# Edits at a designed VH/VL interface with a bacterial SPOR domain-containing protein

Target, SPOR domain-containing protein: MYHVYRERNHSEFSRALMGEFTDLDEARACAQKSIAGREDYNYLIIETDGHVNNYGDLITTVIEESD

Starting design, VH and VL, each chain numbered sequentially: VH: QVQLVQSGAEVQKPGASVKVSCKASGYTLDSYAINWVRQATGQGLEWMGWMLFYDGETGYAQKFQGRVTLTRNTSISTAYMELTSLRSEDTAVYYCATQFYSPYVPYNPFRYWGQGTLVTVSS VL: DIQLTQSPSSLSASVGDSVTITCRASQGIDDHLAWYQQRPGKVPEVLIYAADFQKSGVPSRFSGSGSGTDFTLTISSLQPEDVATYYCQKPSLNLTTFGQGTRLEIK

Modelled complex:
Amino acid sequence: MYHVYRERNHSEFSRALMGEFTDLDEARACAQKSIAGREDYNYLIIETDGHVNNYGDLITTVIEESD
Amino acid sequence: QVQLVQSGAEVQKPGASVKVSCKASGYTLDSYAINWVRQATGQGLEWMGWMLFYDGETGYAQKFQGRVTLTRNTSISTAYMELTSLRSEDTAVYYCATQFYSPYVPYNPFRYWGQGTLVTVSS
Amino acid sequence: DIQLTQSPSSLSASVGDSVTITCRASQGIDDHLAWYQQRPGKVPEVLIYAADFQKSGVPSRFSGSGSGTDFTLTISSLQPEDVATYYCQKPSLNLTTFGQGTRLEIK
Repeated sequence: MYHVYRERNHSEFSRALMGEFTDLDEARACAQKSIAGREDYNYLIIETDGHVNNYGDLITTVIEESD
Repeated sequence: QVQLVQSGAEVQKPGASVKVSCKASGYTLDSYAINWVRQATGQGLEWMGWMLFYDGETGYAQKFQGRVTLTRNTSISTAYMELTSLRSEDTAVYYCATQFYSPYVPYNPFRYWGQGTLVTVSS
Repeated sequence: DIQLTQSPSSLSASVGDSVTITCRASQGIDDHLAWYQQRPGKVPEVLIYAADFQKSGVPSRFSGSGSGTDFTLTISSLQPEDVATYYCQKPSLNLTTFGQGTRLEIK
């Protein structure tokens, strides 16, 4: 499962879930759309199986980030 | 494929209680809140409350405070909504819906919805 | 408590028309607004969230705009399958609110 996040100015405190996908190409399309026309936005694509750590945080692997 | 499957329709008398289940398949709920929304025939959507699936923390709409209880069984990926002291105006379709948990960004939508459970309250 | 008021409560339009539905919040909610479509006999489905972000797979004729207190959903080039009730929502981790709905019919 891929998650697409959008952040403002690389702040994880602004991190919003923009979509969930099984297909990475769909995730990439969502990611590009999520920051289109806004230079203060960045995206992050992660992969997860949905499990959380002992603090309740999602366990993720970063797949792709925007600059 | 993500699915939320709710328990079947219920017919209840005034003063009774109802408990509706919502089971997830193809989906790990650990990072989601489960929300409950009802809709009377021909009426709008009415939010009832939410439960964070990981730890069972809940919040209820003021209208339902004291009558609704949200619970879960993590081993079977199932959430429950119990509504007590039923009245005829509680007749509605009851939906469960998932919302990604984000403590800093509170605008995540209700992405997946159960099929709804009709609860009829009549004498 | 934040209240959402939709306008109009119902409308009738022709295939190919452009329609606009509005949602007004009683207090500022930044861009924390979602739009849902509920076709007759179906469950609600999210169309737009974060005020203007179209969910993947939603037709491009659905667009959202606004921030603060005033928000719009625009449906351009209306299609027969767009017959539905549309709801705005302020999603929150604890105090979610729905608008009262806008019923769209095709004449």

All structures and binding outcomes described here were computed, not measured.

## VH D30 to S, VL F53 to G

The first design paired D to S at position 30 of VH with F to G at position 53 of VL. VH D30, in CDR-H1, had packed against the target's V52. VL F53, in CDR-L2, had covered the target's M18, C30, K33 and S34.

Upon these two edits, the complex with the target was predicted to form less readily, and the parent sequence stayed as it was. VH S30 kept V52 and added a hydrogen bond to the backbone of G50, but VL G53 made only slight contact with M18. Glycine has no side chain to replace the aromatic ring, which probably contributed, although the two edits were not separated.

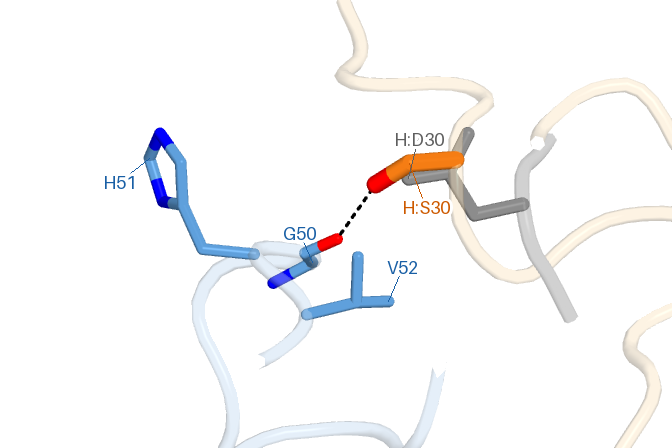
VH D30 to S, with the old side chain in gray, the new one in orange and target residues G50, H51 and V52 in blue. Throughout, dashed lines are the polar contacts of just the one model drawn; only those that persist from model to model count as bonds in the text.

## VH R111 to Y, VL D31 to Y, VL F53 to N, VL S56 to Q

Four edits came together here. In CDR-H3, VH R111 had formed a salt bridge with the target's E20. In VL, D31 of CDR-L1 lay at the edge of contact with R6, F53 packed on M18, C30, K33 and S34, and S56 packed on F21.

Benchmarked against the running best, the four-edit variant ranked far lower for predicted binding, and none of its edits was kept. The model gave no reliable placement of the binder, so no new contacts could be read. Tyrosine cannot replace the positive charge of R111 opposite E20, a plausible factor among four.

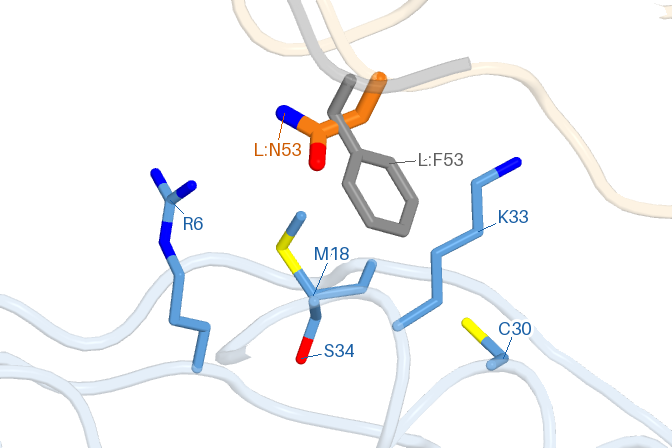
VL F53 to N, shown with target residues R6, M18, C30, K33 and S34.

## VH S102 to G, VH V105 to G, VL Q54 to L

Two of these edits fell in CDR-H3. VH S102 had only grazed the target's R15, while VH V105 packed on S14, R15 and A16. The third replaced VL Q54 in CDR-L2, whose backbone had hydrogen-bonded to K33.

The three-edit variant's predicted affinity for the target decreased sharply, and the parent sequence was retained. No trustworthy interface was modelled. The loss of valine's nonpolar side chain at VH position 105 may have mattered, but the design did not isolate it from the other two changes.

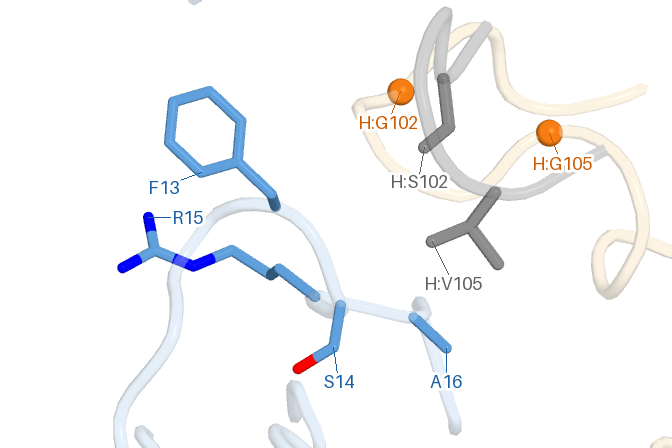
VH V105 to G and S102 to G, with the variant laid onto the earlier design's pose, near target residues F13, S14, R15 and A16.

## VH T28 to I, VH D30 to Y, VH P103 to R

This design changed two CDR-H1 residues and one in CDR-H3. VH T28 had hydrogen-bonded to the backbone of the target's D49 and packed on G50. VH D30 packed on V52, and VH P103 had no lasting contact with the target.

The T28I, D30Y and P103R variant — a keeper; it was predicted to bind the target better, and all three edits were carried forward. VH I28 only brushed G50 and VH Y30 still packed on V52, whereas VH R103 formed a salt bridge with D57. That new pairing of opposite charges is the likeliest contributor, though the edits were never tested apart.

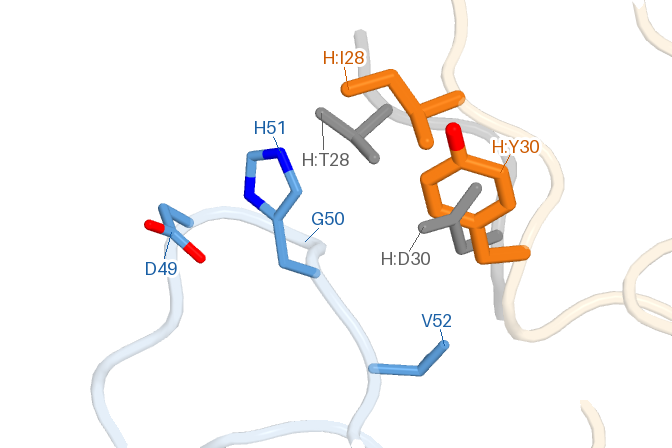
VH T28 to I and D30 to Y, shown with target residues D49, G50, H51 and V52.

## VH S31 to Y, VL Y49 to F, VL D52 to Q

In CDR-H1, VH S31 had made marginal contact with the target's V52 and L58. VL Y49, a framework residue, packed on M18 and hydrogen-bonded to the backbones of L17 and M18. VL D52, in CDR-L2, held salt bridges with both R6 and R38.

This combination was expected to weaken binding greatly, and the parent sequence was unchanged. The modelled complex did not settle into a dependable arrangement. Glutamine is neutral and cannot form the salt bridges that aspartate made with the two arginines, a probable part of the loss.

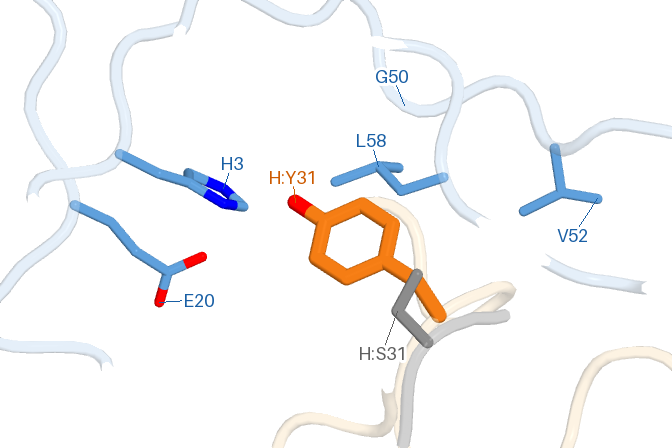
VH S31 to Y, shown with target residues H3, E20, G50, V52 and L58.

## VH Y54 to S, VH Y104 to E, VL H32 to T, VL F53 to E

VH Y54, in CDR-H2, had packed on the target's V52 and G56. VH Y104, in CDR-H3, packed on E12 and F13 and shared a backbone-to-backbone hydrogen bond with R15. In VL, H32 of CDR-L1 touched S14 lightly, and F53 packed on M18, C30 and S34.

Upon these four edits, the complex with the target was predicted to form far less readily, so none was carried forward. Its binding arrangement could not be modelled with confidence. One plausible cost was the exchange of an aromatic side chain for a charged one at VL position 53, beside the nonpolar M18.

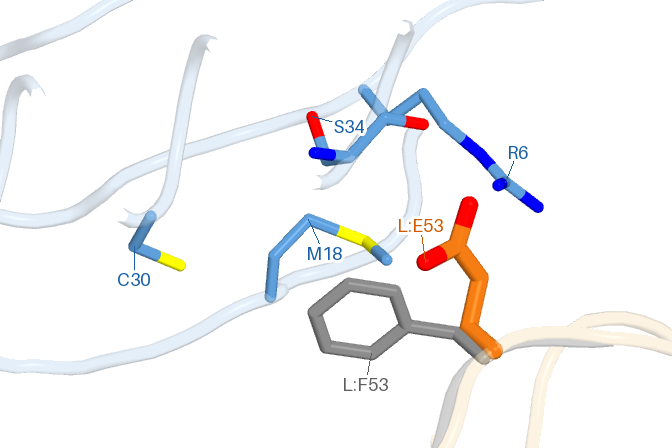
VL F53 to E, with the variant laid onto the earlier design's pose, near target residues R6, M18, C30 and S34.

## VH R103 to N, VL D31 to S

Both edits replaced a charged residue with a neutral one. VH R103 had formed a salt bridge with the target's D57. VL D31 had formed a salt bridge with R6 and a hydrogen bond with Y41.

Benchmarked against the running best, the R103N and D31S variant ranked lower for predicted binding, and the parent sequence stayed in place. VH N103 retained a hydrogen bond to D57, but VL S31 had only faint contact with R8 and Y41. The loss of charge pairing at both positions probably contributed, in proportions that cannot be assigned.

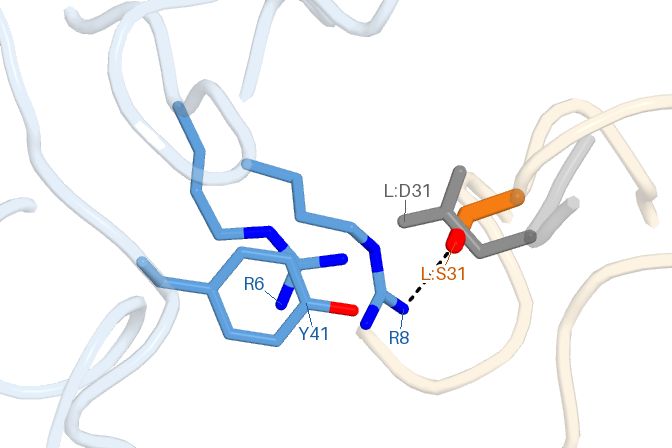
VL D31 to S, shown with target residues R6, R8 and Y41.

## VH F100 to G, VH Y104 to V, VL D30 to L, VL F53 to W

VH F100, in CDR-H3, had packed on the target's H3 and L17. VH Y104 packed on E12 and F13 and held the backbone-to-backbone hydrogen bond with R15. VL D30 sat at the margin of R8, and VL F53 packed on M18, C30 and S34.

The four-edit variant's predicted affinity for the target decreased greatly, and the edits were dropped. No dependable new contacts emerged. Glycine at VH position 100 removed an entire aromatic side chain, a likely loss, but the larger aromatic at VL position 53 and the other edits could also have contributed.

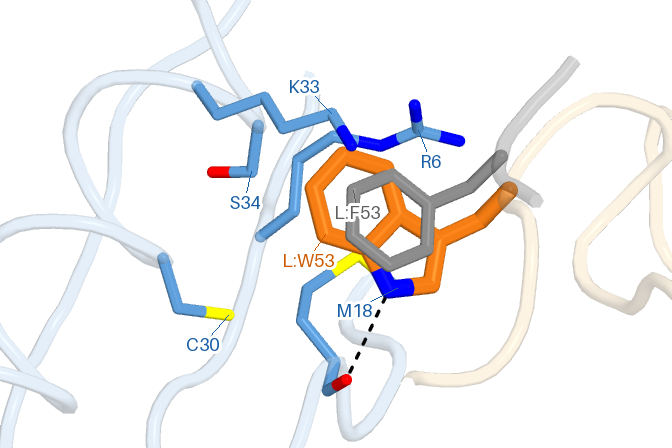
VL F53 to W, shown with target residues R6, M18, C30, K33 and S34.

## VH Y30 to D, VH Y104 to E, VH N108 to D, VL D31 to E

VH Y30 had packed on the target's V52, and its edit restored the starting residue. VH Y104 contacted E12 and F13 and held its backbone bond to R15. VH N108 packed on L17 and hydrogen-bonded to its backbone. VL D31 had a salt bridge with R6 and a hydrogen bond with Y41.

The Y30D, Y104E, N108D and D31E variant — a keeper; it was predicted to bind the target better, and all four edits joined the parent sequence. VH D30 hydrogen-bonded to H51 and the backbone of V52, while VH D108 kept its packing on L17. VH E104 formed a salt bridge with R15, and VL E31 formed one with R8. These additional charge pairs probably helped, although no single edit can take the credit.

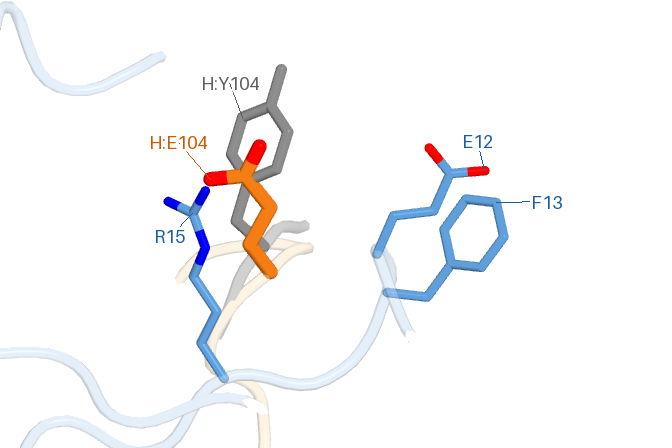
VH Y104 to E, shown with target residues E12, F13 and R15.

## VH Y32 to F, VH D108 to Y

VH Y32, in CDR-H1, had hydrogen-bonded to the target's E20. VH D108, in CDR-H3, packed on L17.

This pair of edits was expected to weaken binding greatly, and neither was carried forward. The model offered no firm view of the altered interface. Phenylalanine lacks tyrosine's hydroxyl group and so cannot maintain the side-chain hydrogen bond to E20, a reasonable partial explanation, with the effect of the bulkier residue at position 108 left unresolved.

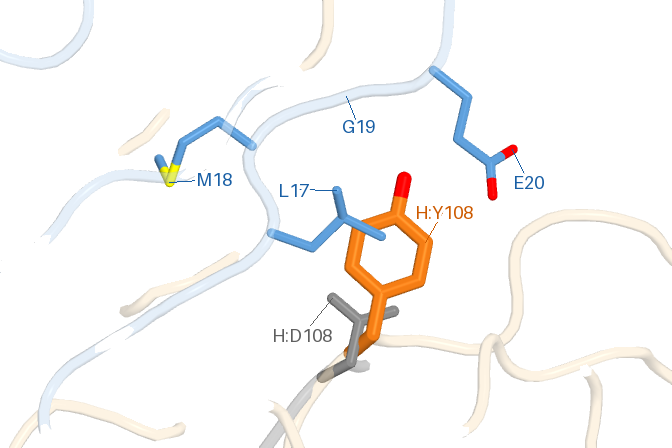
VH D108 to Y, shown with target residues L17, M18, G19 and E20.

## VL A50 to V, VL D52 to E

Both edits lay in CDR-L2. VL A50 had touched the target's R6 and A16 only lightly, while VL D52 formed salt bridges with R6 and R38.

Upon these two edits, the complex with the target was predicted to form about as readily, and the parent sequence was left unchanged. VL V50 added a faint contact with M18, and VL E52 preserved both salt bridges. Aspartate and glutamate carry the same charge, which probably explains why the exchange at position 52 was tolerated.

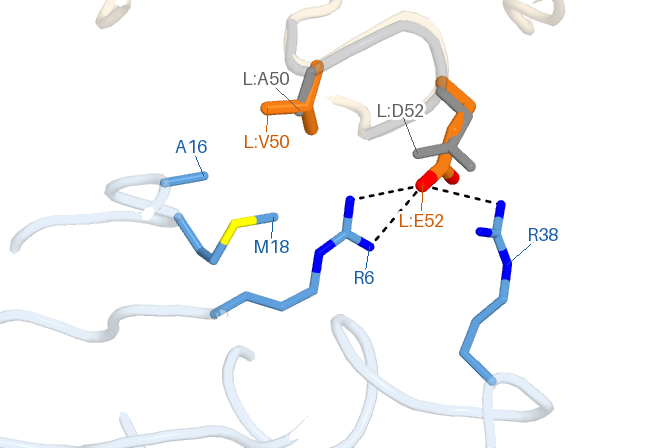
VL D52 to E and A50 to V, shown with target residues R6, A16, M18 and R38.

## VH Y32 to N, VH Y54 to D, VH Y107 to F, VL F53 to N

VH Y32 had hydrogen-bonded to the target's E20. VH Y54 packed on V52 and G56 and hydrogen-bonded to the backbone of N53. VH Y107 scarcely reached S14, and VL F53 packed on M18, C30, K33 and S34.

Benchmarked against the running best, the four-edit variant ranked far lower for predicted binding, and the parent sequence was kept. No stable interface could be read from the model. Three of the edits removed aromatic side chains from contact positions, a probable shared cause that cannot be divided among them.

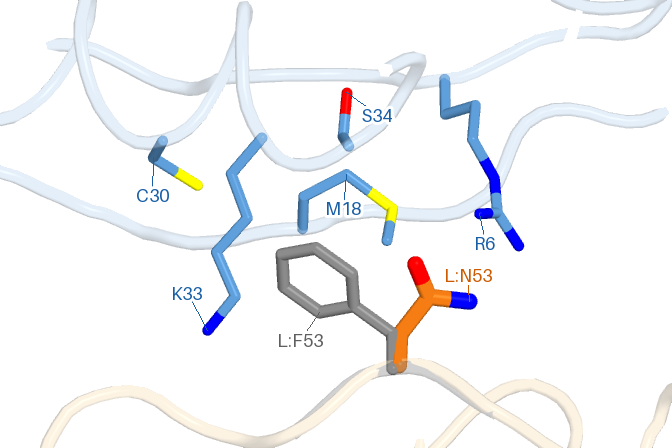
VL F53 to N, with the variant laid onto the earlier design's pose, near target residues R6, M18, C30, K33 and S34.

## VH I28 to T, VH E104 to G

VH I28 had packed on the target's G50 and H51. VH E104 combined a salt bridge to R15 with a backbone-to-backbone hydrogen bond to the same residue.

The I28T and E104G variant's predicted affinity for the target decreased, so both edits were discarded. VH T28 kept G50 but not H51, and VH G104 kept only the backbone bond. Glycine cannot supply the negative charge that had faced R15, which probably accounts for some of the decline.

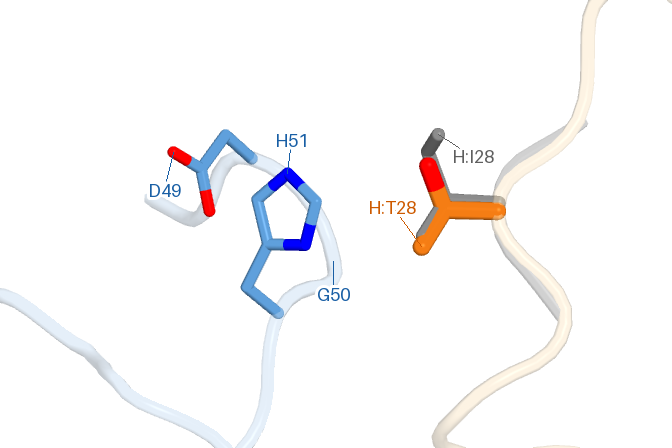
VH I28 to T, shown with target residues D49, G50 and H51.

## VH D30 to H, VH Y54 to T, VL F53 to Y

VH D30 had packed on the target's H51 and V52 and hydrogen-bonded to H51 and the backbone of V52. VH Y54 packed on V52 and G56 and hydrogen-bonded to the backbone of N53. VL F53 packed on M18, C30, K33 and S34.

The D30H, Y54T and F53Y variant — a drop; it was predicted to bind the target worse, and the parent sequence remained. VH H30 only skimmed G50, VH T54 had no lasting contact, and VL Y53 packed on M18 and S34 alone. Threonine is smaller than tyrosine and not aromatic, which may explain the lost packing at VH position 54, but all three sites lost contacts.

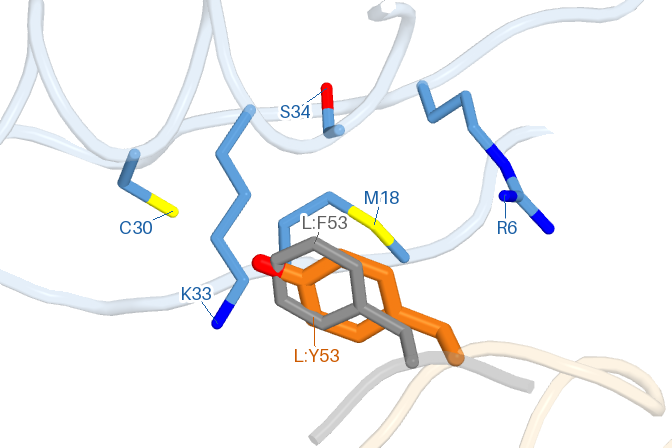
VL F53 to Y, shown with target residues R6, M18, C30, K33 and S34.

## VH I28 to T, VH D108 to N, VL E31 to D

VH I28 had packed on the target's G50 and H51, VH D108 on L17, and VL E31 had formed a salt bridge with R8. Each edit returned its position to the starting residue.

This set was expected to weaken binding, and none of the three edits was retained. VH T28 kept only G50, and VH N108 hydrogen-bonded to the backbone of L17. VL D31 formed salt bridges with R6 and R8 and a hydrogen bond with Y41. VH R111 lost its contacts with L17. With contacts both gained and lost, the interface does not clearly explain the result.

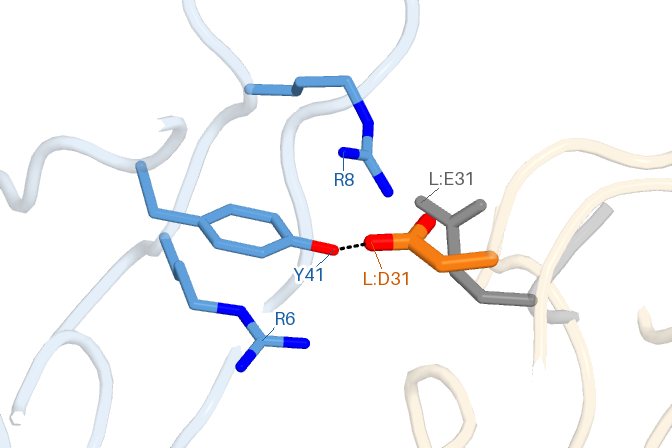
VL E31 to D, shown with target residues R6, R8 and Y41.

## VH F53 to Y, VH Y107 to N

VH F53, in CDR-H2, had no lasting contact with the target, and VH Y107, in CDR-H3, had only a slight one with S14.

Upon these two edits, the complex with the target was predicted to form more readily, and both were carried forward. VH Y53 still made no lasting contact, and VH N107 only grazed F13. Elsewhere, VH E104 packed on R15 and VL D30 formed a salt bridge with R8. The direct contacts of the edited residues do not explain the gain.

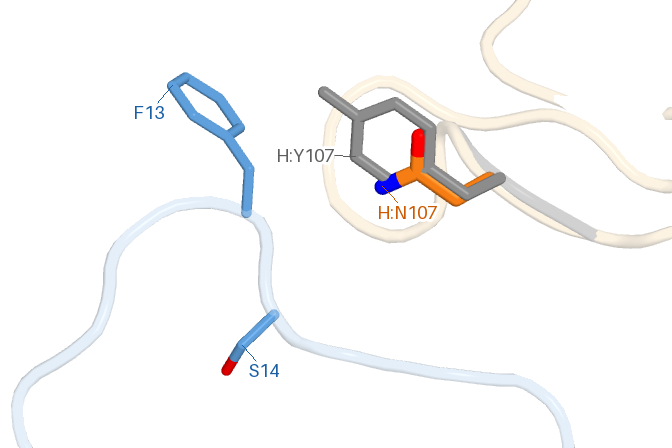
VH Y107 to N, shown with target residues F13 and S14.

## The overall best design

The last variant was the overall best and was predicted to bind far better than the starting design. It differed from the start by T28I, F53Y, P103R, Y104E, Y107N and N108D in VH, and by D31E in VL.

Final design, VH and VL: VH: QVQLVQSGAEVQKPGASVKVSCKASGYILDSYAINWVRQATGQGLEWMGWMLYYDGETGYAQKFQGRVTLTRNTSISTAYMELTSLRSEDTAVYYCATQFYSREVPNDPFRYWGQGTLVTVSS VL: DIQLTQSPSSLSASVGDSVTITCRASQGIDEHLAWYQQRPGKVPEVLIYAADFQKSGVPSRFSGSGSGTDFTLTISSLQPEDVATYYCQKPSLNLTTFGQGTRLEIK

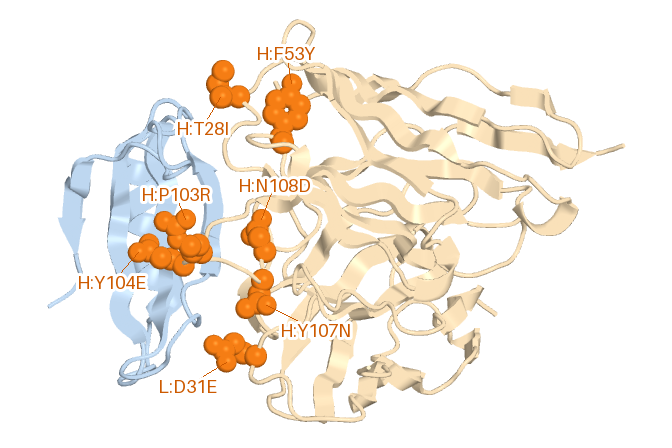
The whole final complex, with the target in pale blue, the binder in pale orange and the side chains that differ from the start as orange spheres.

## What this target wants from a binder

The predictions favored charges that complement those of the target. Acidic side chains at VL positions 31 and 52 suited the basic patch of R6, R8 and R38. At position 52, aspartate and glutamate performed about equally, while glutamine appeared in a much weaker design. In VH, R103 paired with D57 and E104 with R15. Glutamate at position 104 also appeared in one failed combination, so it was not sufficient by itself.

The predictions also favored aromatic side chains at several contact positions. VL F53 covered M18, C30, K33 and S34, and every design that replaced it, even with tyrosine or tryptophan, ranked lower. VH Y54 covered V52 and G56, VH F100 reached H3 and L17, and VH Y32 met E20 through a hydrogen bond. Replacements at these sites always came with other edits, so their individual costs remain uncertain.

Smaller preferences were for isoleucine at VH position 28, aspartate at VH position 108, and valine rather than glycine at VH position 105. The predictions advise against glycine at CDR-H3 contact positions, neutral substitutes within salt bridges, and the loss of aromatic side chains at VL position 53 or VH position 54.